Q: A phenylalanine sits amid the helices of this site, with leucines and isoleucines nearby. What is the target, and what binds it in the starting model?

A: The target is a HEPN domain-containing protein from Lactococcus garvieae, possibly just one domain of it. The design is a 94-residue helical minibinder. All structures and binding outcomes here are computed, and none comes from an assay.

Q: So these are the starting sequences, with every mutation made in the binder.

Target: LNIEYSNVEKEFNDILYKYFESQKLQDLIERYLTVGQNQMRVSTALLVLTSAIESYIRYGNGKNPNLQKKLNLIICGAYNKENNVSKIIKDNRDWYIHAEESKERKKLSETDLLPYVIDLQNYLREYILKELGVKDIPEVNKLVRLL

Binder: MNEKLRRAREELRRLIEELRDEESILLLLSIAINMIRLERIIRDEDSSEEEKRRAVSELLQKIRVLKERYRDDPEKQRAVNRLERAVREIERAI

The predicted pose of the binder on its target:
């Protein structure tokens, strides 16, 4: 067997090593892949993705930022970078968890929510690849303009 | 069995080199993880035939997801098919 290290092969082995170092990263990746591999309602995908994000991200001291801050990190790169996409995702996650409790005017239909969920999947994928140490991550065009 | 495991690893290595878009990396990672688990289970003297067959089935399921992604790309689909065949040879040897 003539297996030699290449830049691609070495990079992939480093990715595997990072994967195995962190049970939390393993869990995050599994949930992300589940959403991409299964047909599900947009609201269900929203809940799986936000739950995965909520479980994974902690401050370095172990304290637990709220979901808004975690989304800010995923979408804009920092906990305190407020943006429209994070806010809409959080408001709709809150509504879909408590579907019978509120007539909150911030709720989006499945159709209107879809581009936000698609973008969240793409932001989370980019974040996961960074956590795995992948180089040269191409950004995917997003459907919703960040404001 | 050792040769069959080697062949499957080689086909996966070739796929990693050919299919490096951002979405395929995570799918290839899932496949590599399941390949590592399968190899560990096959080499474990205490593993049952059922455990070995379950590990192979899980790996084949992940490969099928990748196969569907490249349904419209014959060159890449042929590469995924080579990996699938190598894993089915492992399945038959269990």
């Amino acid at each position: 067997l003539n297996i030699e290290y290449s830049n691609v092969e070495k990079e992939f082995n480093d990715i595997l090593y990072k994967y195995f170092e962190s049970q939390k990263l393993q869990d995050l990746i599994e949930r992300y892949l589940t959403v991409g591999q299964n047909q599900m309602r947009v609201s269900t995908a929203l809940l799986v993705l936000t739950s995965a994000i909520e479980s994974y991200i902690r401050y370095g001291n172990g304290k637990n930022p709220n979901l808004q801050k975690k989304l800010n990190l995923i979408i804009c790169g920092a906990y305190n970078k407020e943006n429209n996409v994070s806010k809409i995702i959080k408001d709709n996650r809150d509504w879909y968890i408590h579907a019978e409790e509120s007539k909150e005017r911030k709720k989006l239909s499945e159709t209107d929510l879809l581009p936000y969920v698609i973008d969240l999947q793409n932001y989370l994928r980019e974040y996961i690849l960074k956590e795995l140490g992948v180089k040269d991550i191409p950004e995917v065009n997003k459907l919703v303009r960040l404001l | 069995m050792n040769e069959k495991l080697r062949r499957a690893r080689e086909e996966l290595r070739r796929l990693i080199e050919e299919l490096r878009d951002e979405e395929s990396i995570l799918l290839l990672l899932s496949i590599a993880i399941n390949m590592i688990r399968l190899e560990r289970i096959i080499r474990d003297e205490d593993s049952s035939e059922e455990e070995k067959r379950r590990a192979v089935s899980e790996l084949l399921q992940k490969i099928r997801v990748l196969k569907e992604r490249y349904r419209d790309d014959p060159e890449k689909q042929r590469a995924v098919n080579r990996l699938e065949r190598a894993v089915r040879e492992i399945e038959r040897a269990i």

Is Glu22→Trp/Leu28→Tyr/Arg37→Lys a predicted downgrade?

A: No, essentially a lateral move, so it is not kept. On the binder's second helix, Trp22 adds target Val134 to its Pro138 contact, but binder Ile25 loses Val134. Tyr28 meets target Phe12 as leucine does, and position 37 still has no steady partner.

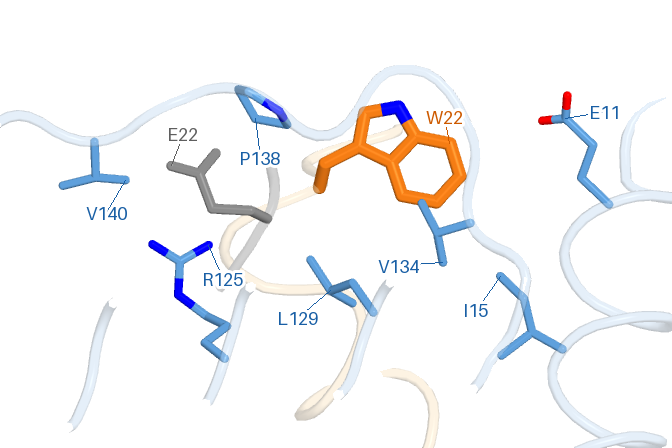
Glu22→Trp near target Val134 and Pro138, with the old side chain gray, the new one orange and target residues blue. The close-ups each come from a single predicted structure, whose polar contacts are dashed; only those that persist from model to model count as bonds in the text.

Q: Is Glu17→Ala predicted to bind better, worse or the same?

A: Better, and it becomes the parent sequence. This first-helix glutamate only grazes target Ser6, and alanine has no steady contact. Binder Glu22 gains target Leu129, but the contacts hardly explain the improvement.

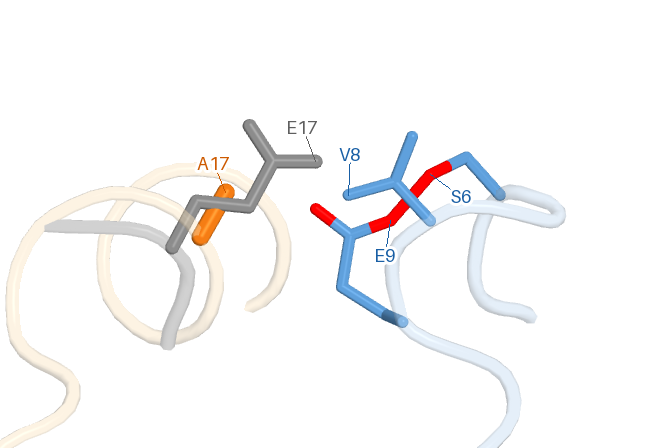
Glu17→Ala beside target Ser6, Val8 and Glu9.

Q: Tell me if Ile16→Tyr/Ile33→Asp compromises predicted binding.

A: It doesn't; it strengthens it greatly, and both are kept. The pose shifts. Tyr16, on the first helix, retains target Phe12, adds Val8 and hydrogen-bonds to Glu11. Asp33, on the second, retains target Tyr19, now with a hydrogen bond, and adds Phe20. Neither can take sole credit.

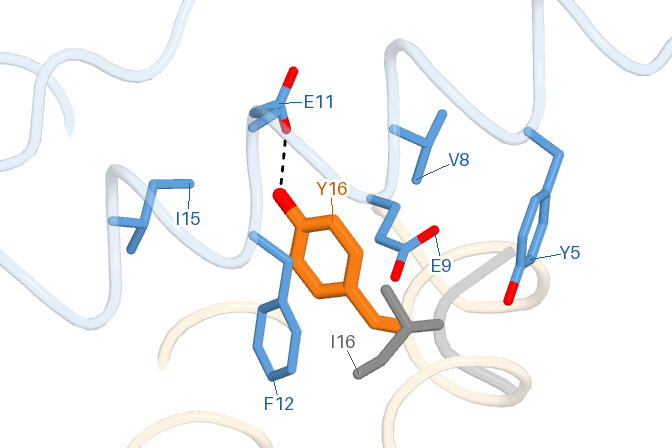
Ile16→Tyr among target Val8, Glu11 and Phe12.

Q: Should Tyr16→Ile/Leu26→Pro/Asp33→Ile count as a predicted downgrade?

A: Yes, a large one, with no reliable pose. It undoes both recent mutations and removes a leucine nestled among target Ile29, Tyr32, Ile128 and Leu129. Proline may also distort the second helix.

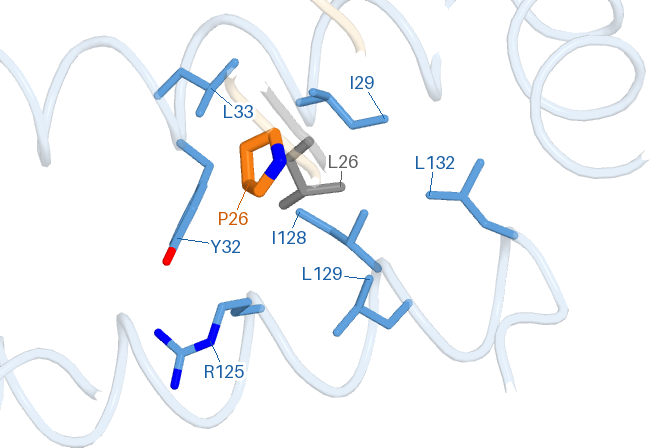
Leu26→Pro, overlaid on the earlier pose, near target Tyr32, Ile128 and Leu129.

Q: Does Asp33→Leu come out better, worse or the same?

A: Worse in the prediction, so aspartate stays. Leucine retains target Tyr19 and Phe20 and reaches Gln26, but cannot hydrogen-bond to Tyr19. That bond may matter in this setting.

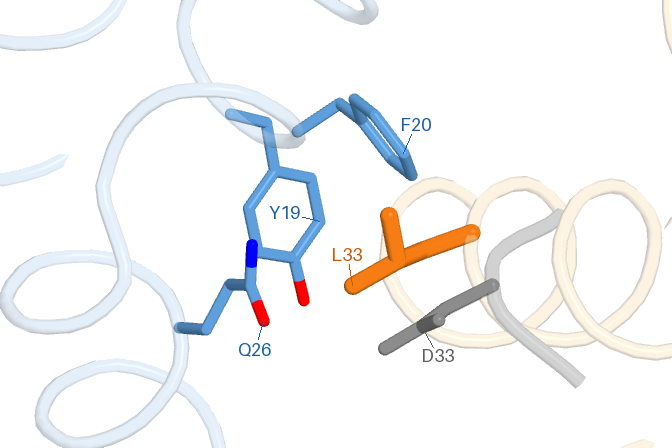
Asp33→Leu beside target Tyr19, Phe20 and Gln26.

Q: Does Tyr16→Phe compromise binding?

A: No, predicted binding is intact, though tyrosine stays. Phenylalanine loses target Val8 and the Glu11 hydrogen bond while still resting against Phe12, suggesting that the ring matters more than the hydroxyl.

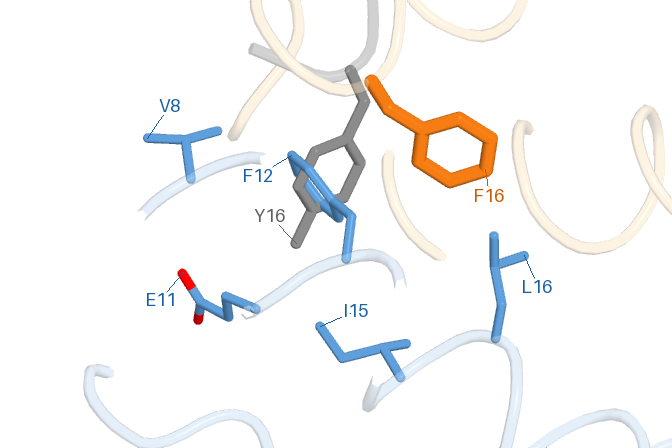
Tyr16→Phe near target Val8, Glu11 and Phe12.

Q: Is Glu22→Gln a step down?

A: No, a predicted upgrade, and it is carried forward. A salt bridge to target Arg125 becomes a hydrogen bond, contacts with Leu129 and Ile137 remain, and a hydrogen bond to the Pro138 backbone appears. A neutral amide, which both donates and accepts hydrogen bonds, probably suits this partly nonpolar spot.

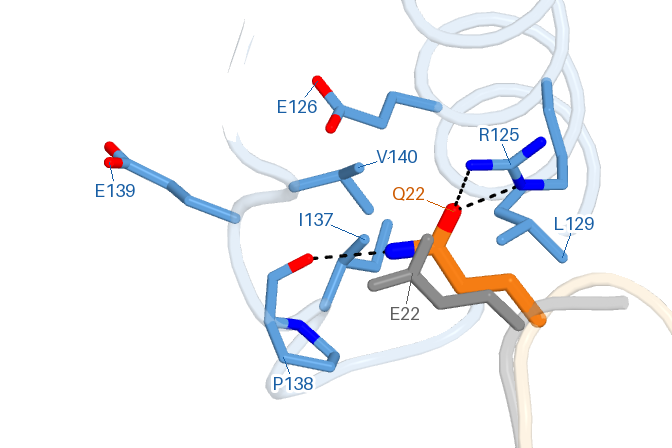
Glu22→Gln among target Arg125, Leu129, Ile137 and Pro138.

Q: How does Ala17→Thr/Arg20→Lys/Leu29→Phe compare with the parent sequence?

A: Its predicted binding is far worse. Thr17 settles against target Val8, but Lys20, in the binder's loop, loses the salt bridge to target Glu11. Phe29, on the second helix, keeps target Ile15 and Leu16 while exchanging Tyr19 and Leu132 for Phe12. The ring may fit poorly, though the effects are not separated.

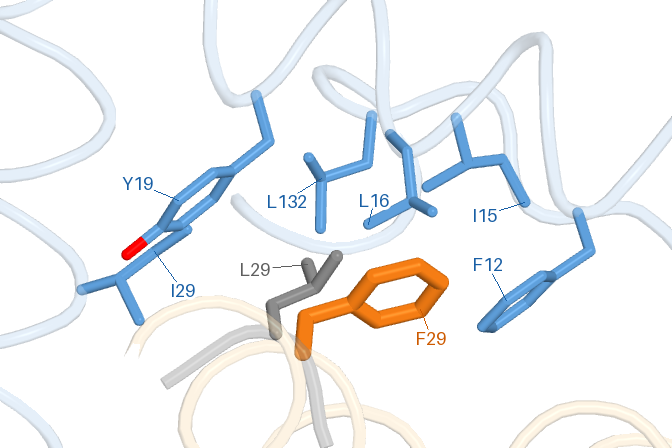
Leu29→Phe among target Phe12, Ile15, Leu16, Tyr19 and Leu132.

Q: Tell me if Leu29→His compromises binding.

A: Yes, predicted binding is severely compromised, and no dependable pose emerges. Leucine lies among target Ile15, Leu16, Tyr19 and Leu132, where a polar ring would probably be buried without suitable partners.

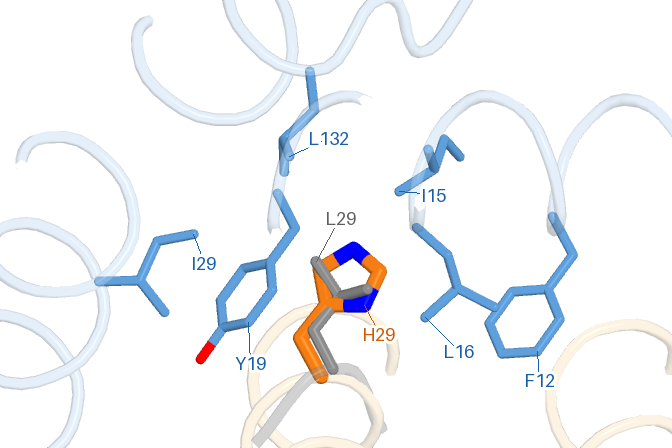
Leu29→His, overlaid on the earlier pose, near target Ile15, Leu16, Tyr19 and Leu132.

Q: Would Arg20→Glu/Glu23→Gln/Leu26→Asn be a downgrade?

A: Yes, a large predicted one, again without a trustworthy pose. Glu20 could repel target Glu11, Gln23 alters a hydrogen-bond partner of target Tyr32, and Asn26 brings an amide to a hydrophobic pocket. Any could contribute.

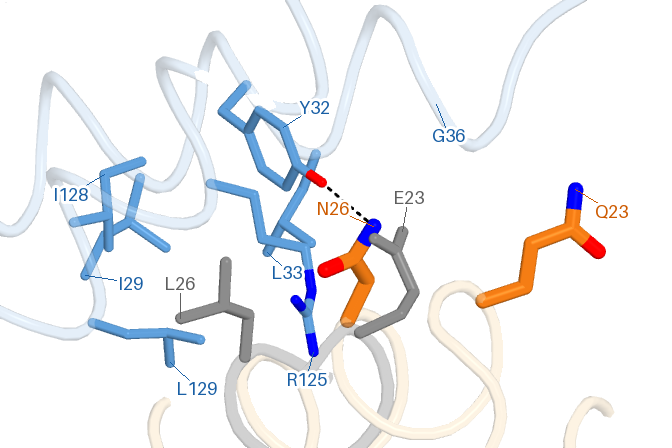
Leu26→Asn and Glu23→Gln with target Tyr32, Arg125, Ile128 and Leu129.

Q: Is Leu26→Met better, worse or the same?

A: Worse, by prediction. Methionine keeps target Ile29, Tyr32 and Ile128 but trades Leu129 for Arg125. The pocket seems to prefer leucine's shape, beyond its hydrophobicity.

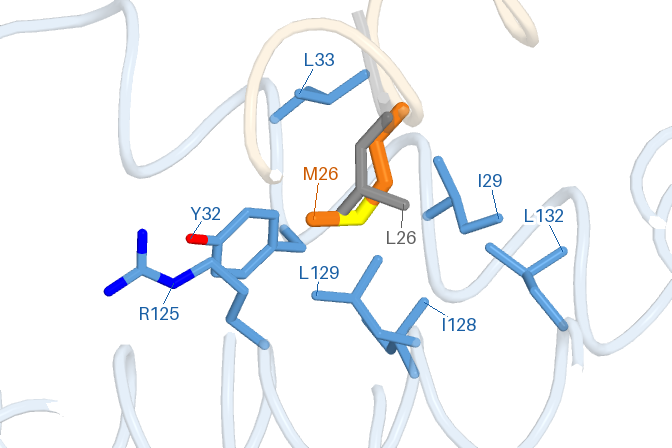
Leu26→Met among target Ile29, Tyr32, Arg125, Ile128 and Leu129.

Q: Does Leu27→Phe compromise binding?

A: Yes, predicted binding weakens. This second-helix position keeps target Leu33 and adds Gln37, so the contacts leave the loss unexplained.

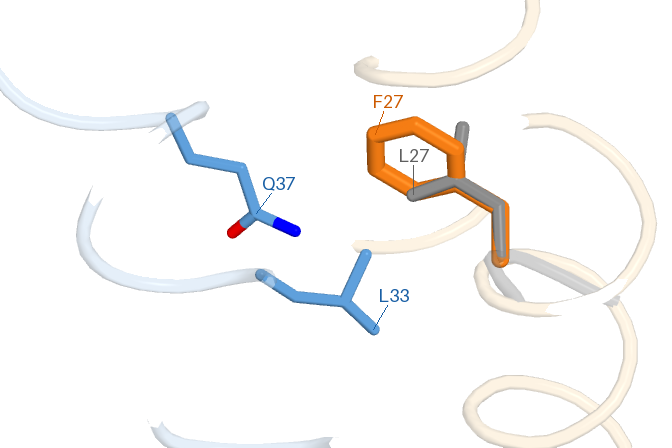
Leu27→Phe beside target Leu33 and Gln37.

Q: Should Leu26→Ile/Asp33→Leu be considered a downgrade?

A: Yes, a steep one in the prediction. Ile26 exchanges target Ile29 for Leu33 and Arg125. Binder Leu33 again lacks the hydrogen bond to target Tyr19, and binder Leu29 loses target Leu132. Asp33→Leu alone costs less in an earlier background, so isoleucine's different branching may add to the damage.

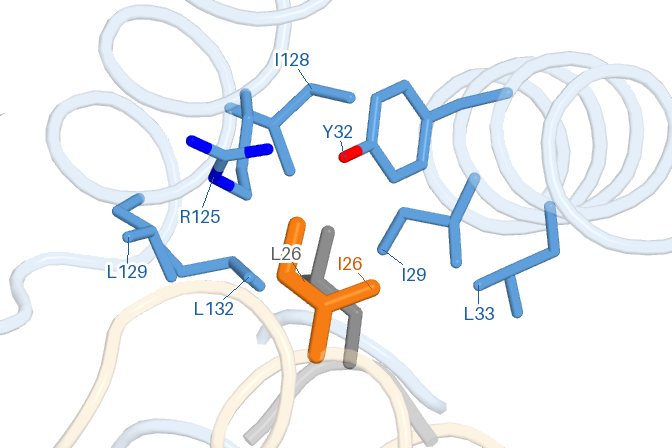
Leu26→Ile among target Ile29, Tyr32, Leu33, Arg125 and Leu129.

Q: Where does Leu26→Tyr/Ile36→Val/Val65→Ile stand against the parent sequence?

A: Far worse for predicted binding. Tyr26 retains leucine's partners and adds target Leu33 and Arg125, hydrogen-bonding to the latter's backbone. Val36 still meets target Phe20, while Ile65, on the third helix, loses target Gln37. Binder Arg20 also loses its salt bridge. The bulky ring may displace the binder, but it is not tested alone.

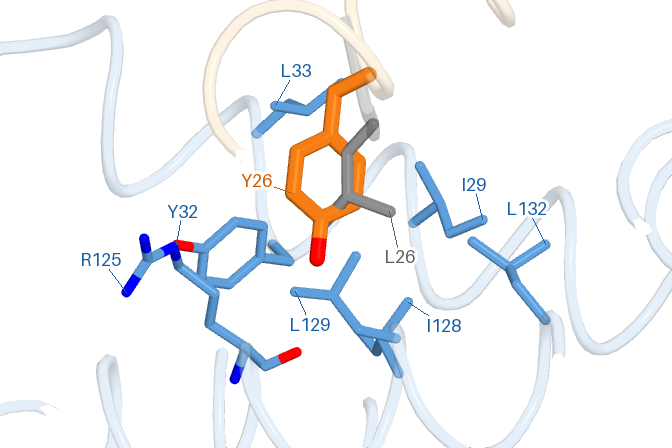
Leu26→Tyr among target Tyr32, Leu33, Arg125 and Leu129.

Q: Tell me if Leu29→Ile/Ala32→Gly/Asp33→Leu compromises binding.

A: It doesn't; predicted binding strengthens, and all three are kept. Binder Ile29 holds target Ile15 and Leu132, swapping Leu16 and Tyr19 for Phe12. Gly32, like alanine, only brushes the target. Binder Leu33 leaves target Tyr19 and lies against Leu16, Phe20 and Gln26. Binder Ser30 gains a hydrogen bond to target Glu30, though binder Arg20 loses its salt bridge. Since Asp33→Leu alone hurts, these neighbors may repack together.

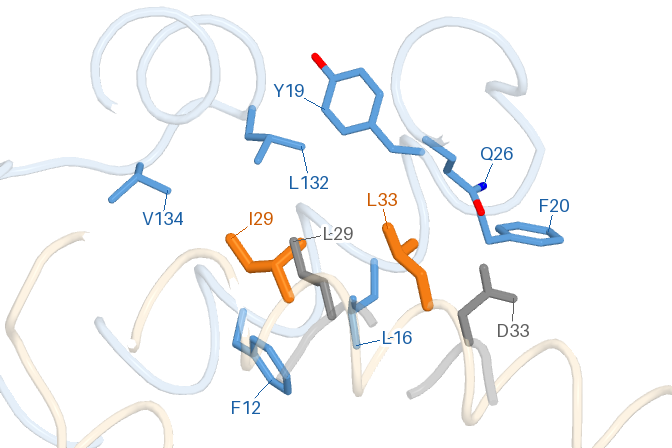
Leu29→Ile and Asp33→Leu near target Phe12, Leu16, Phe20 and Gln26.

Q: Is Asn34→Leu a downgrade?

A: No, the prediction is about level, and asparagine stays. It only skims target Glu30 from the second helix, and leucine finds no steady partner, so the position appears peripheral.

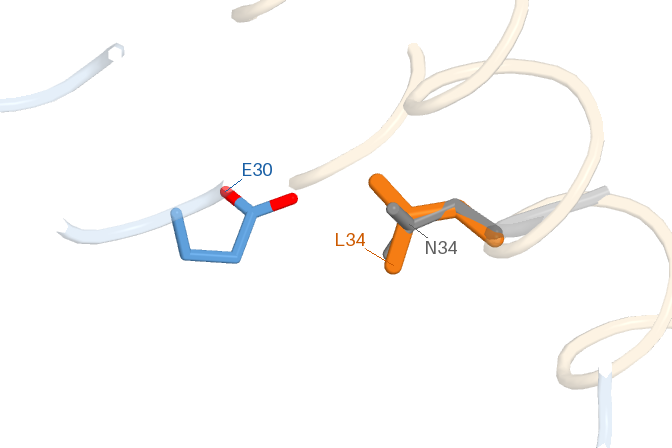
Asn34→Leu near target Glu30.

Q: Is Tyr16→Arg/Arg20→Glu/Glu23→Ala better, worse or the same?

A: Far worse, as predicted binding goes. Arg16 retains only target Phe12, and Glu20 has no steady contact. Ala23 gives up a hydrogen bond to target Tyr32 and a salt bridge to Arg125, which binder Gln22 also releases. Losses at both ends of the site probably add up.

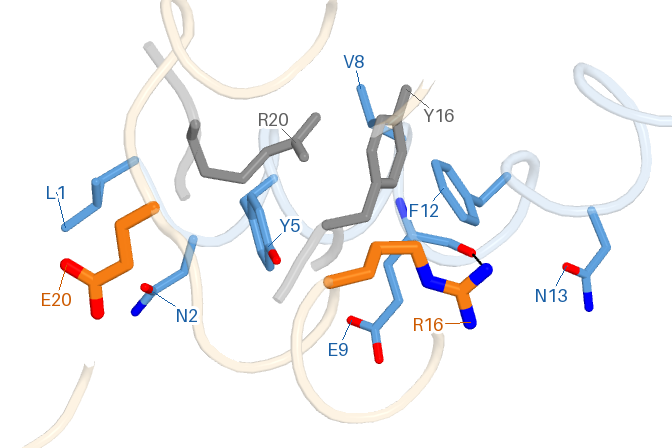
Tyr16→Arg and Arg20→Glu near target Val8, Glu9 and Phe12.

Q: Which design is best overall?

A: The one carrying Ile16→Tyr/Glu17→Ala/Glu22→Gln/Leu29→Ile/Ala32→Gly/Ile33→Leu. Its modelled interface is confident, and it is predicted to bind far better than the start.

Final binder: MNEKLRRAREELRRLYAELRDQESILLLISIGLNMIRLERIIRDEDSSEEEKRRAVSELLQKIRVLKERYRDDPEKQRAVNRLERAVREIERAI

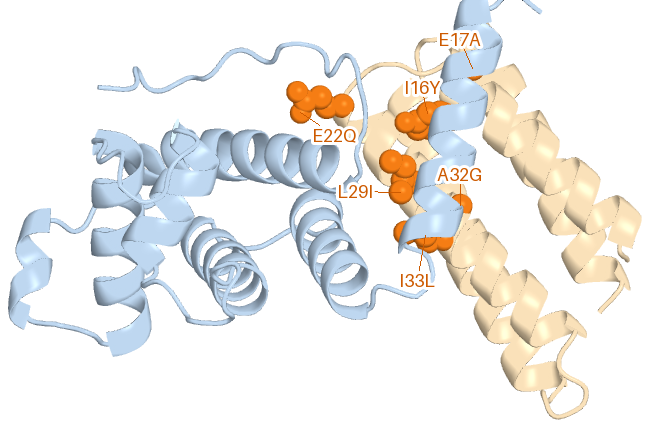
The final complex, with the target pale blue, the binder pale orange and side chains that differ from the start as orange spheres.

Q: What does this target want from a binder?

A: The predictions favor a nonpolar core along the binder's second helix. That means leucine at 26, against target Ile29, Tyr32, Ile128 and Leu129, and an aliphatic side chain at 29, against target Ile15 and Leu132. Position 33, by target Phe20, depends on its neighbors: aspartate beats leucine with binder Leu29 and Ala32, yet leucine works with binder Ile29 and Gly32.

Around that core, they favor an aromatic ring at 16 on target Phe12, alanine over glutamate at 17, and glutamine at 22, linking target Arg125 and the Pro138 backbone. Binder Glu23, paired with target Tyr32 and Arg125, looks worth keeping, though it is never changed alone.

They disfavor histidine at 29, methionine at 26 and phenylalanine at 27. Other replacements at 26, phenylalanine at 29 and glutamate at 20 appear only in combinations that fare badly, so the case against them is less direct.